# A nanobody against UDP-glucose 6-dehydrogenase

We began with a nanobody whose CDR3 loop lay along a strand of its target, a segment of bacterial UDP-glucose 6-dehydrogenase. Every structure and every effect on binding here came from computation, with no experiment behind it.

The target: MKVCVIGTGYVGLVSGVCFAEIGNTVFCVDKDKDKIKLLKAGKVPIFEEGLVELIKKDIKNGNLVFNSDTGNAIKKSEIIFIGEA

The starting nanobody: QVQLVESGGGLVQPGGSLRLSCAASGFTSSNYLMGWFRQDPGKEREFVAALLSSDDGTAYADSVKGRFTISRDNAKNTLYLQMNNPKPEDTAVYYCARTGPGGMLSIGGDEGYWGQGTQVTVSS

Predicted structure:
């Protein structure tokens, strides 16, 4: 399925990777364009064992996409998930 | 009990304006992501606009940017969609929605809370 995850904090990143690993196409969005640029390059601002490797894998296979255009990501998605408290 | 009731639909001429309302009960609207979606007969429901949590801003589909404005009146616990310069392509049933338990909304499915919809018809 296509899933939009709103927010790229800890919950958003971990949940987004989990959704991608089970076979979804995931659009993780954040209004912070600089943070999105770093995430696209695999530079993750939080520590979670194995997370960076999974993010890089899922970016490479197209199952995890980072973007700052929230409206476009929602339009493409079947499910919206709030990744921020 | 969570309820969402849309109103304000009707017939509007191209270039006119119309404001849709979504009266919320059973929860405080400013605590949740809420949005407007629309559906033509025989087509899938599509995103129009969302009001993210109180400080996260707004999101719009490209097709409505600059014409539609989403807003909220916290005193009335009511979500609005101001539709300026509507086009015939905007003709649809408009639905108000809120994320459900766990912060999820299924646009075409059962997850989340949905109103029953209000018809907007833009004459051409």
């Amino acid at each position: 399925m296509k899933v939009c995850v709103i927010g790229t904090g800890y919950v958003g990143l971990v949940s987004g990777v989990c959704f991608a690993e089970i076979g979804n196409t995931v659009f993780c969005v954040d209004k912070d364009k600089d943070k999105i640029k770093l995430l696209k390059a695999g530079k993750v601002p939080i520590f979670e064992e194995g997370l960076v490797e999974l993010i890089k894998k899922d970016i490479k296979n197209g199952n995890l996409v980072f973007n700052s255009d929230t409206g476009n990501a929602i339009k493409k998605s079947e499910i919206i998930f709030i990744g921020e408290a | 009990q969570v309820q969402l009731v849309e109103s304000g639909g009707g017939l509007v001429q191209p270039g006119g304006s119309l404001r849709l309302s979504c009266a919320a009960s059973g929860f405080t609207s400013s605590n949740y992501l809420m949005g407007w979606f629309r559906q033509d007969p025989g087509k899938e429901r599509e995103f129009v606009a969302a009001l993210l949590s109180s400080d996260d801003g707004t999101a719009y589909a490209d097709s409505v940017k600059g014409r539609f404005t989403i807003s909220r009146d916290n005193a009335k616990n009511t979500l609005y969609l101001q539709m300026n310069n509507p086009k015939p392509e905007d003709t649809a049933v408009y639905y108000c929605a809120r994320t459900g338990p766990g912060g999820m909304l299924s646009i075409g499915g059962d997850e989340g809370y949905w109103g029953q919809g209000t018809q907007v018809t833009v004459s051409s």

Numbering is sequential along each chain, with no antibody scheme. In CDR3, G103, L105 and I107 made backbone hydrogen bonds to target I82, I80 and E78, respectively. Binder M104 lay against target I79 and F81, and binder L33 and T99 against target I82. From the framework, F47 and A59 leaned on the target helix carrying T70, G71 and I74.

Each variant was built on the best binder so far, which I'll call the template.

## CDR3 along the target strand

The first variant changed S to F at position 29, which had no steady contact, and M to I at position 104, over target I79 and F81. It was predicted to perform like the template, which we kept. I104 touched only target F81, so losing the other contact apparently cost little here.

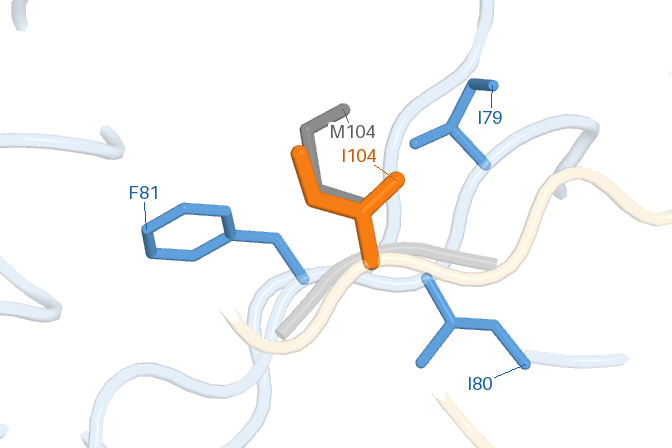
M to I at position 104 beside target I79, I80 and F81, with the old side chain gray, the new one orange and target residues blue. The close-ups each come from a single predicted structure, whose polar contacts are dashed; the text follows the consensus of the predictions, so the two can differ.

Next came D to Y at position 56, without a steady partner, and G to V at position 103, whose backbone bonded to target I82. Predicted binding strength shrank sharply. No reliable pose emerged; perhaps a branched side chain crowded the paired backbones.

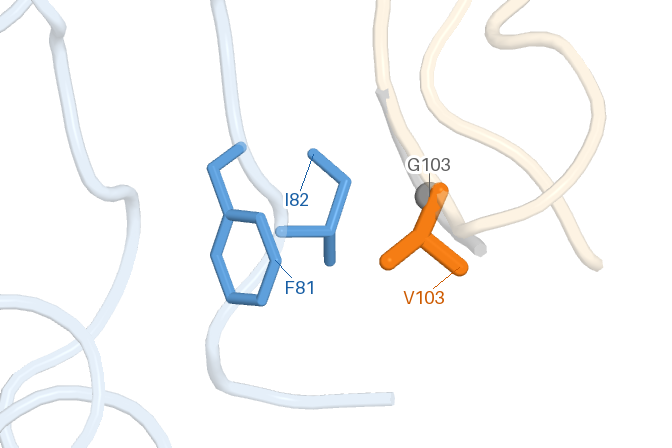
G to V at position 103, with target F81 and I82.

We then had M to F at position 104, over target I79 and F81, with D to G at position 110, which lacked steady contact. The predicted affinity exceeded the template's, and both substitutions were carried forward. F104 kept methionine's partners and also reached F19 on a target helix. Its ring probably filled this hydrophobic patch better, though G110 may have contributed.

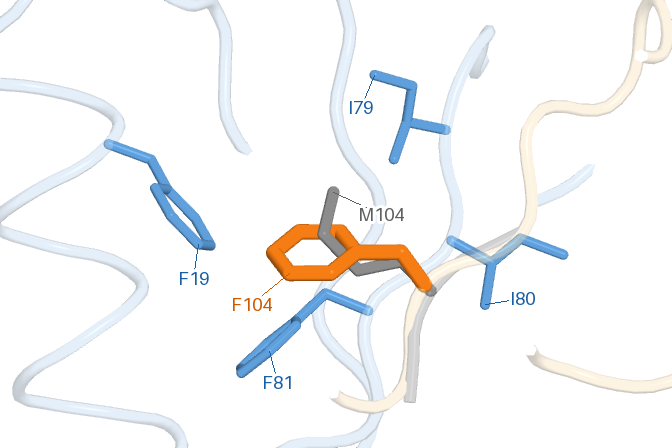
M to F at position 104, with target F19, I79, I80 and F81.

F to Y at position 104 altered that ring, alongside I to T at position 107, which had rested on target E78 and I80. Modelled with the target, this variant seemed a far weaker binder. Its placement was uncertain, but both substitutions brought hydroxyls toward greasy surfaces, where shedding water can be costly.

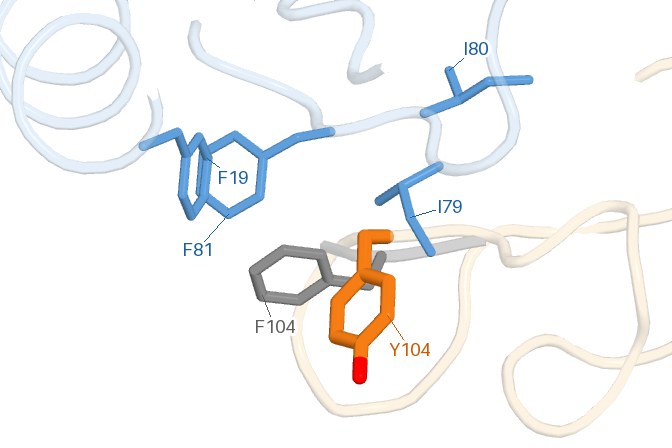
F to Y at position 104, with target F19, I79, I80 and F81.

Now consider G to Y at position 103, the backbone partner of target I82, with L to I at position 105, which both bonded to and lay against target I80. The prediction was a much weaker hit than the template. Without a dependable pose, I can only suggest that tyrosine was too bulky for glycine's place.

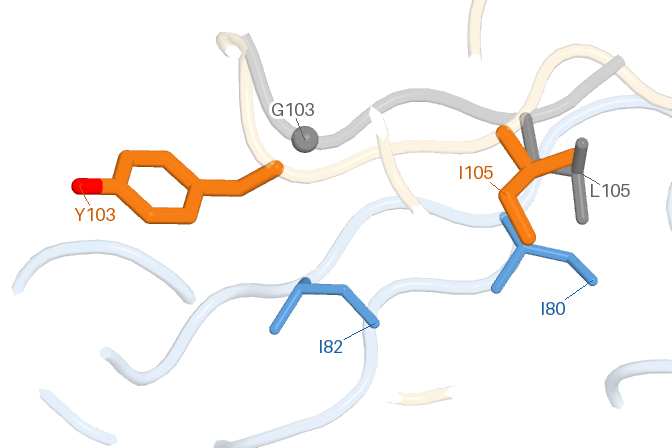
G to Y at position 103 and L to I at position 105, with target I80 and I82.

The same contacts were at stake with G to P at position 103, again with L to I at position 105. Assessed against the target, this variant was expected to bind far less strongly. It could not be placed reliably. Proline restricts the backbone and lacks an amide hydrogen, which may have disrupted pairing, although the shared isoleucine could explain both results.

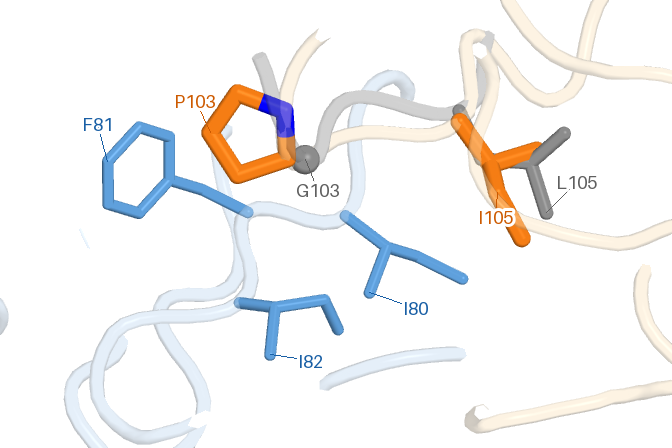
G to P at position 103 and L to I at position 105, with target I80, F81 and I82.

Another variant combined F to V at position 104, over target F19, I79 and F81, with L to Q at position 105, over target I80. It badly underperformed the template in the prediction. No convincing complex formed, plausibly because one hydrophobic side chain had shrunk and its neighbour had turned polar.

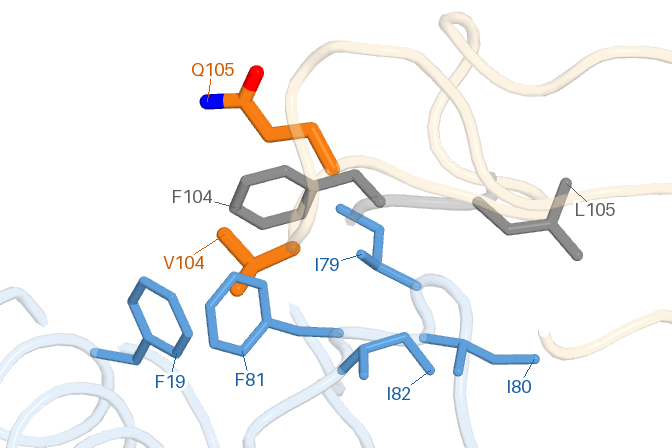
F to V at position 104 and L to Q at position 105, laid onto the template's pose, with target F19 and I79 through I82.

## CDR1 and the hydrophobic face

Then came L to F at position 33, which touched target I82, and S to L at position 106, which grazed target E78 and I79. Predicted binding strength grew, and this became the template. F33 spanned target I6, I74, I80 and I82, L106 met target I79, and binder L52 gained target T70. The larger ring seemed to bridge the target's strands and helix, though its effect was not isolated.

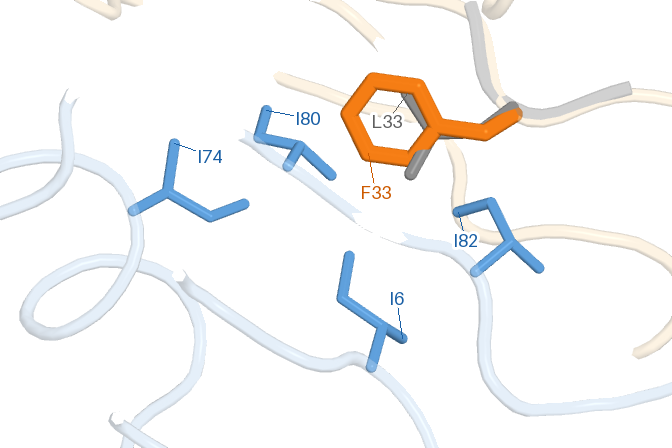
L to F at position 33, with target I6, I74, I80 and I82.

F to L at position 33 took the ring off those isoleucines, while L to I at position 106 changed the residue on target I79. The computed affinity trailed the template's by a wide margin. L33 retained only target I82, and I106 merely brushed target E78 and I79, so lost packing was the likely cause.

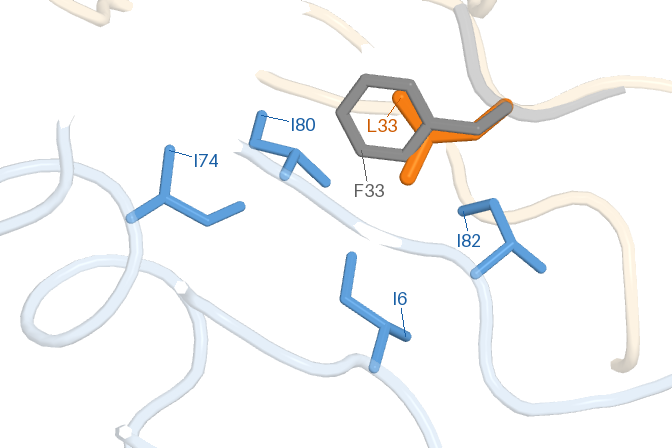
F to L at position 33, with target I6, I74, I80 and I82.

## Both faces of the strand

Back in CDR3, we had L to Y at position 105, on target I80, and I to H at position 107, on target E78 and I80. The modelled variant appeared a much weaker binder. Its pose was unresolved; larger, more polar rings may have fitted poorly beside the paired strand.

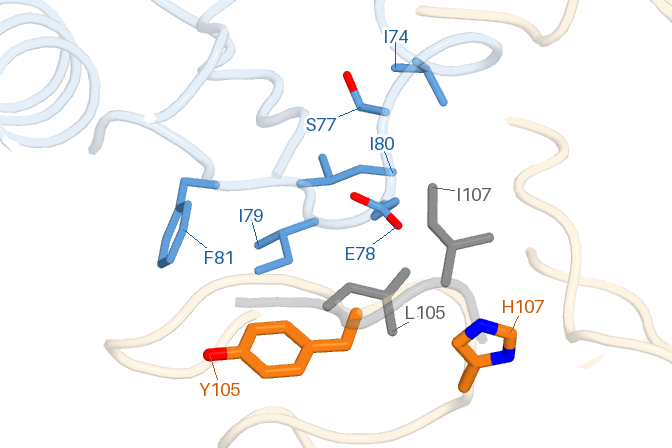
L to Y at position 105 and I to H at position 107, with target I74 and S77 through F81.

Next were F to Y at position 104, over target F19, I79 and F81, and L to V at position 105, over target I80. Here was a far weaker predicted hit. Y104 lost target F19, and V105 kept only its backbone bond. Binder F33 also lost target I74, while L52 gained target I6. Thinner packing on both faces of the strand probably outweighed that gain.

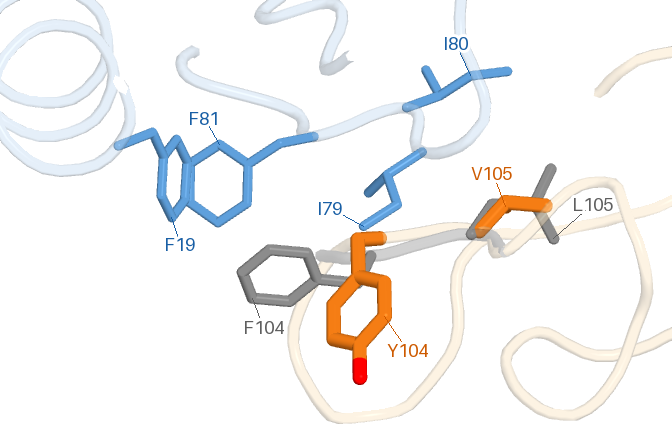
F to Y at position 104 and L to V at position 105, with target F19, I79, I80 and F81.

F to Y at position 104 returned on the same patch, now with S to V at position 53, which skimmed target I82. This variant was predicted to bind less strongly than the template. Y104 held target F19 and F81 but lost I79, and V53 had no steady partner. Binder N31 gained a hydrogen bond to the backbone of target E84, while L52 left target T70. Again, the hydroxyl seemed ill suited to this patch.

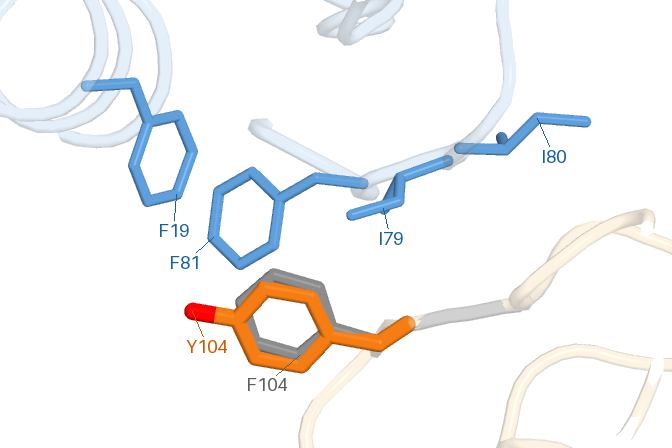
F to Y at position 104, with target F19, I79, I80 and F81.

## CDR2 and its surroundings

We then changed G to S at position 57, which had no steady contact, and L to S at position 106, which lay on target I79. The binder bearing these was predicted to outperform the template, and replaced it. S57 only grazed target K31, and S106 target E78 and I79. Binder F33 and T99 lost target I82, and L52 lost target T70. These contacts did not explain the improvement.

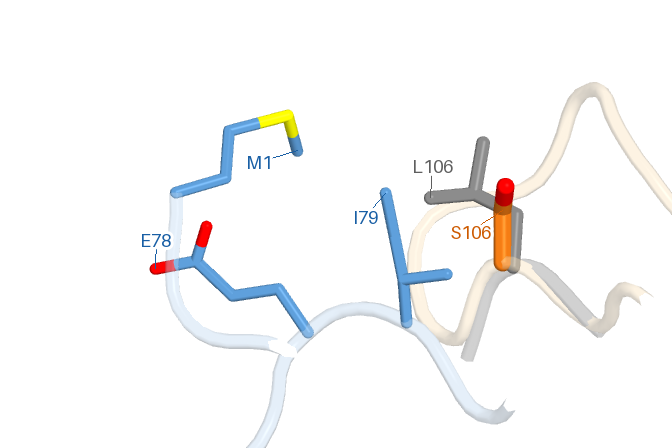
L to S at position 106, with target M1, E78 and I79.

A to Y at position 50 enlarged a residue just brushing target I74, together with L to V at position 105, whose steady contact was now its backbone bond to target I80. Computed binding strength fell steeply. Yet Y50 reached target I6, T70 and I74, and V105 kept the bond. Binder F37 gained target I80, and F33 and T99 regained target I82, though F33 lost target I74. Tyrosine may have displaced F33, or valine may have fitted poorly.

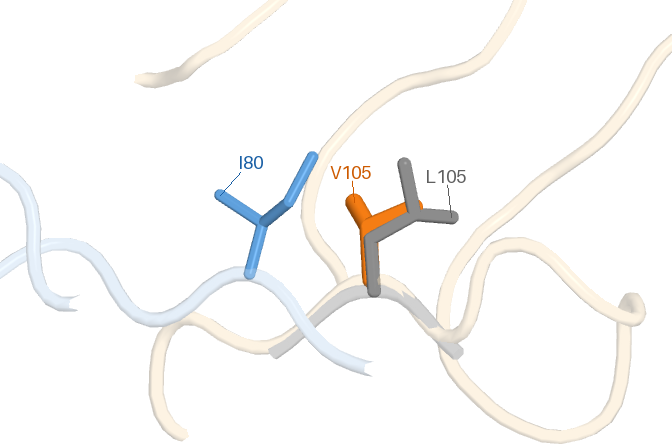
L to V at position 105, with target I80.

## The CDR3 loop and its flanks

Take L to F at position 105, bonded to target I80, with I to N at position 107, which bonded to and rested on target E78. The expected affinity fell far short of the template's. Both backbone bonds survived, F105 lay against target I80, and binder F33 and T99 regained target I82. But N107 lost the packing on target E78, which may have mattered more, unless the ring itself caused strain.

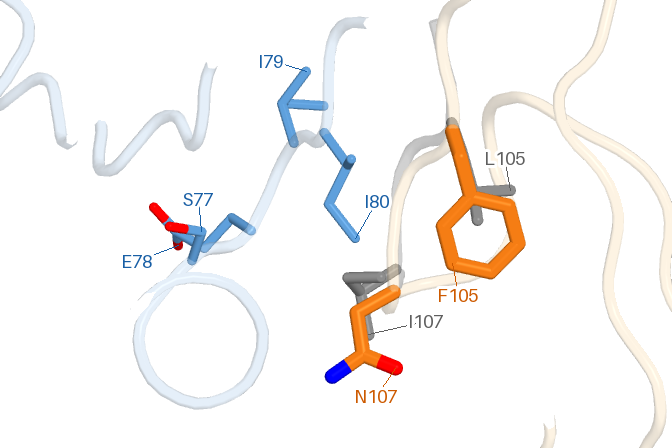
L to F at position 105 and I to N at position 107, with target S77 through I80.

N to A at position 31 changed the residue bonded to the backbone of target E84, and N replaced F at position 104, over target F19, I79 and F81. In the model, this looked a far weaker binder. A31 had no lasting contact and N104 kept only target F81, although binder F33 and T99 recovered target I82. Losing either the hydrogen bond or the aromatic cover could have been responsible.

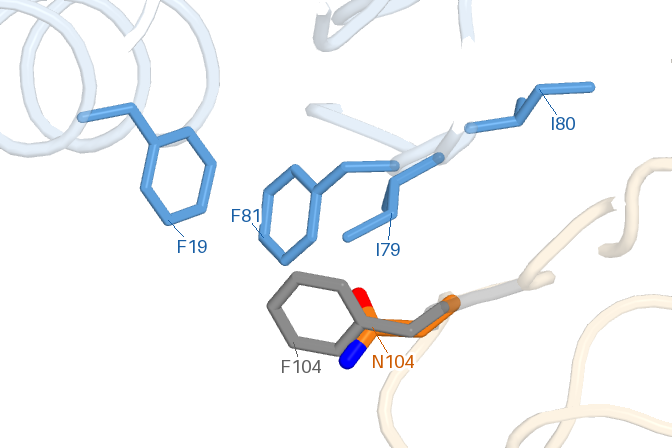
F to N at position 104, with target F19, I79, I80 and F81.

Then we had G to S at position 103, paired with target I82, and F to E at position 104, on that same hydrophobic patch. The calculation gave a much weaker hit. S103 preserved the backbone bond, and binder F33 and T99 again met target I82, but E104 touched only target F81. A charge on a greasy surface was the likelier problem.

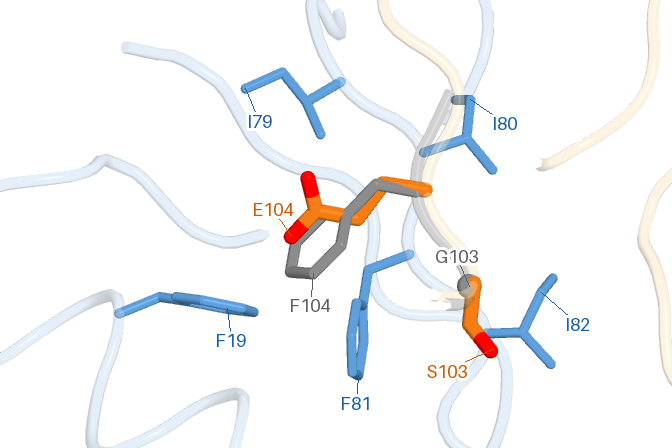
G to S at position 103 and F to E at position 104, with target F19 and I79 through I82.

Further along came G to S at position 108, which grazed target E78, and G to S at position 110, which had no regular partner. This variant was predicted to bind about as strongly as the template, which stayed. Neither serine held a contact, although binder L105 settled against target I80. This stretch apparently tolerated small polar residues.

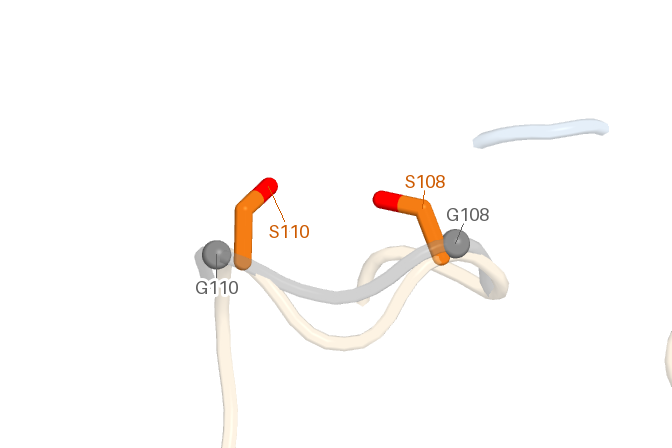
G to S at positions 108 and 110, with no target residue near enough to draw.

L to M at position 105, bonded to target I80, came with I to T at position 107, bonded to and resting on target E78. This binder underperformed the template in the prediction. Both residues kept their backbone bonds and touched target I80; T107 stayed against target E78 and added hydrogen bonds to the backbone of target S77 and E78. Binder T99 regained target I82. The contacts offered no clear reason for the decline.

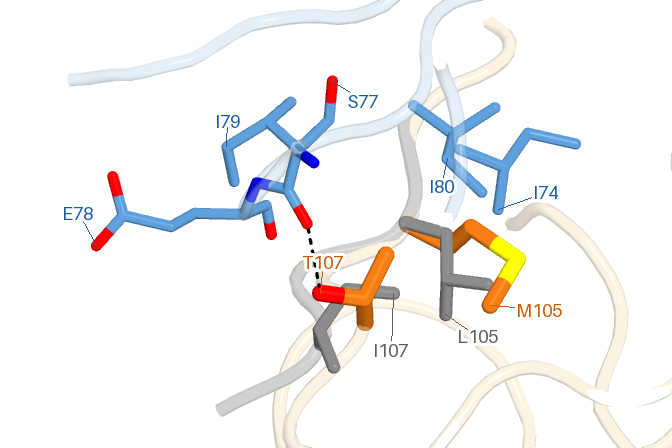
L to M at position 105 and I to T at position 107, with target I74 and S77 through I80.

## The interface as a whole

The best design carried L to F at position 33, G to S at position 57, M to F at position 104 and D to G at position 110. It was predicted to bind far better than the start, with a confidently modelled interface.

Its sequence: QVQLVESGGGLVQPGGSLRLSCAASGFTSSNYFMGWFRQDPGKEREFVAALLSSDDSTAYADSVKGRFTISRDNAKNTLYLQMNNPKPEDTAVYYCARTGPGGFLSIGGGEGYWGQGTQVTVSS

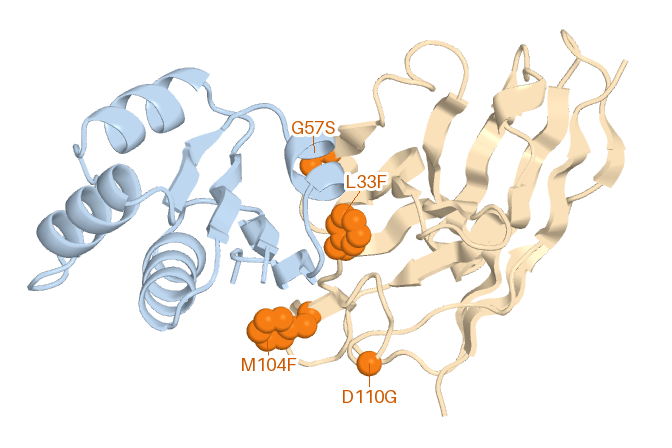
The whole final complex, with the target pale blue, the binder pale orange and side chains that differ from the start as orange spheres.

So what did this target want? The predictions favored a CDR3 paired through the backbones of positions 103, 105 and 107 with target I82, I80 and E78. Around that pairing, they favored nonpolar aromatic rings: F104 over target F19, I79 and F81, and F33 over target I6, I74 and I80. Binder F47, L52 and A59 extended the packing, while N31 bonded to the backbone of target E84 and D55 formed a salt bridge with target K31.

They also favored keeping glycine at 103, leucine at 105 and isoleucine at 107, since every variant changing any of them fared worse. Small residues sufficed at 106, 108 and 110. Because substitutions came in pairs, these individual preferences remain inferences. The changes to avoid appeared to be polar or charged groups at 104, polar ones at 107, and extra bulk at 103, and added contacts alone did not ensure stronger predicted binding.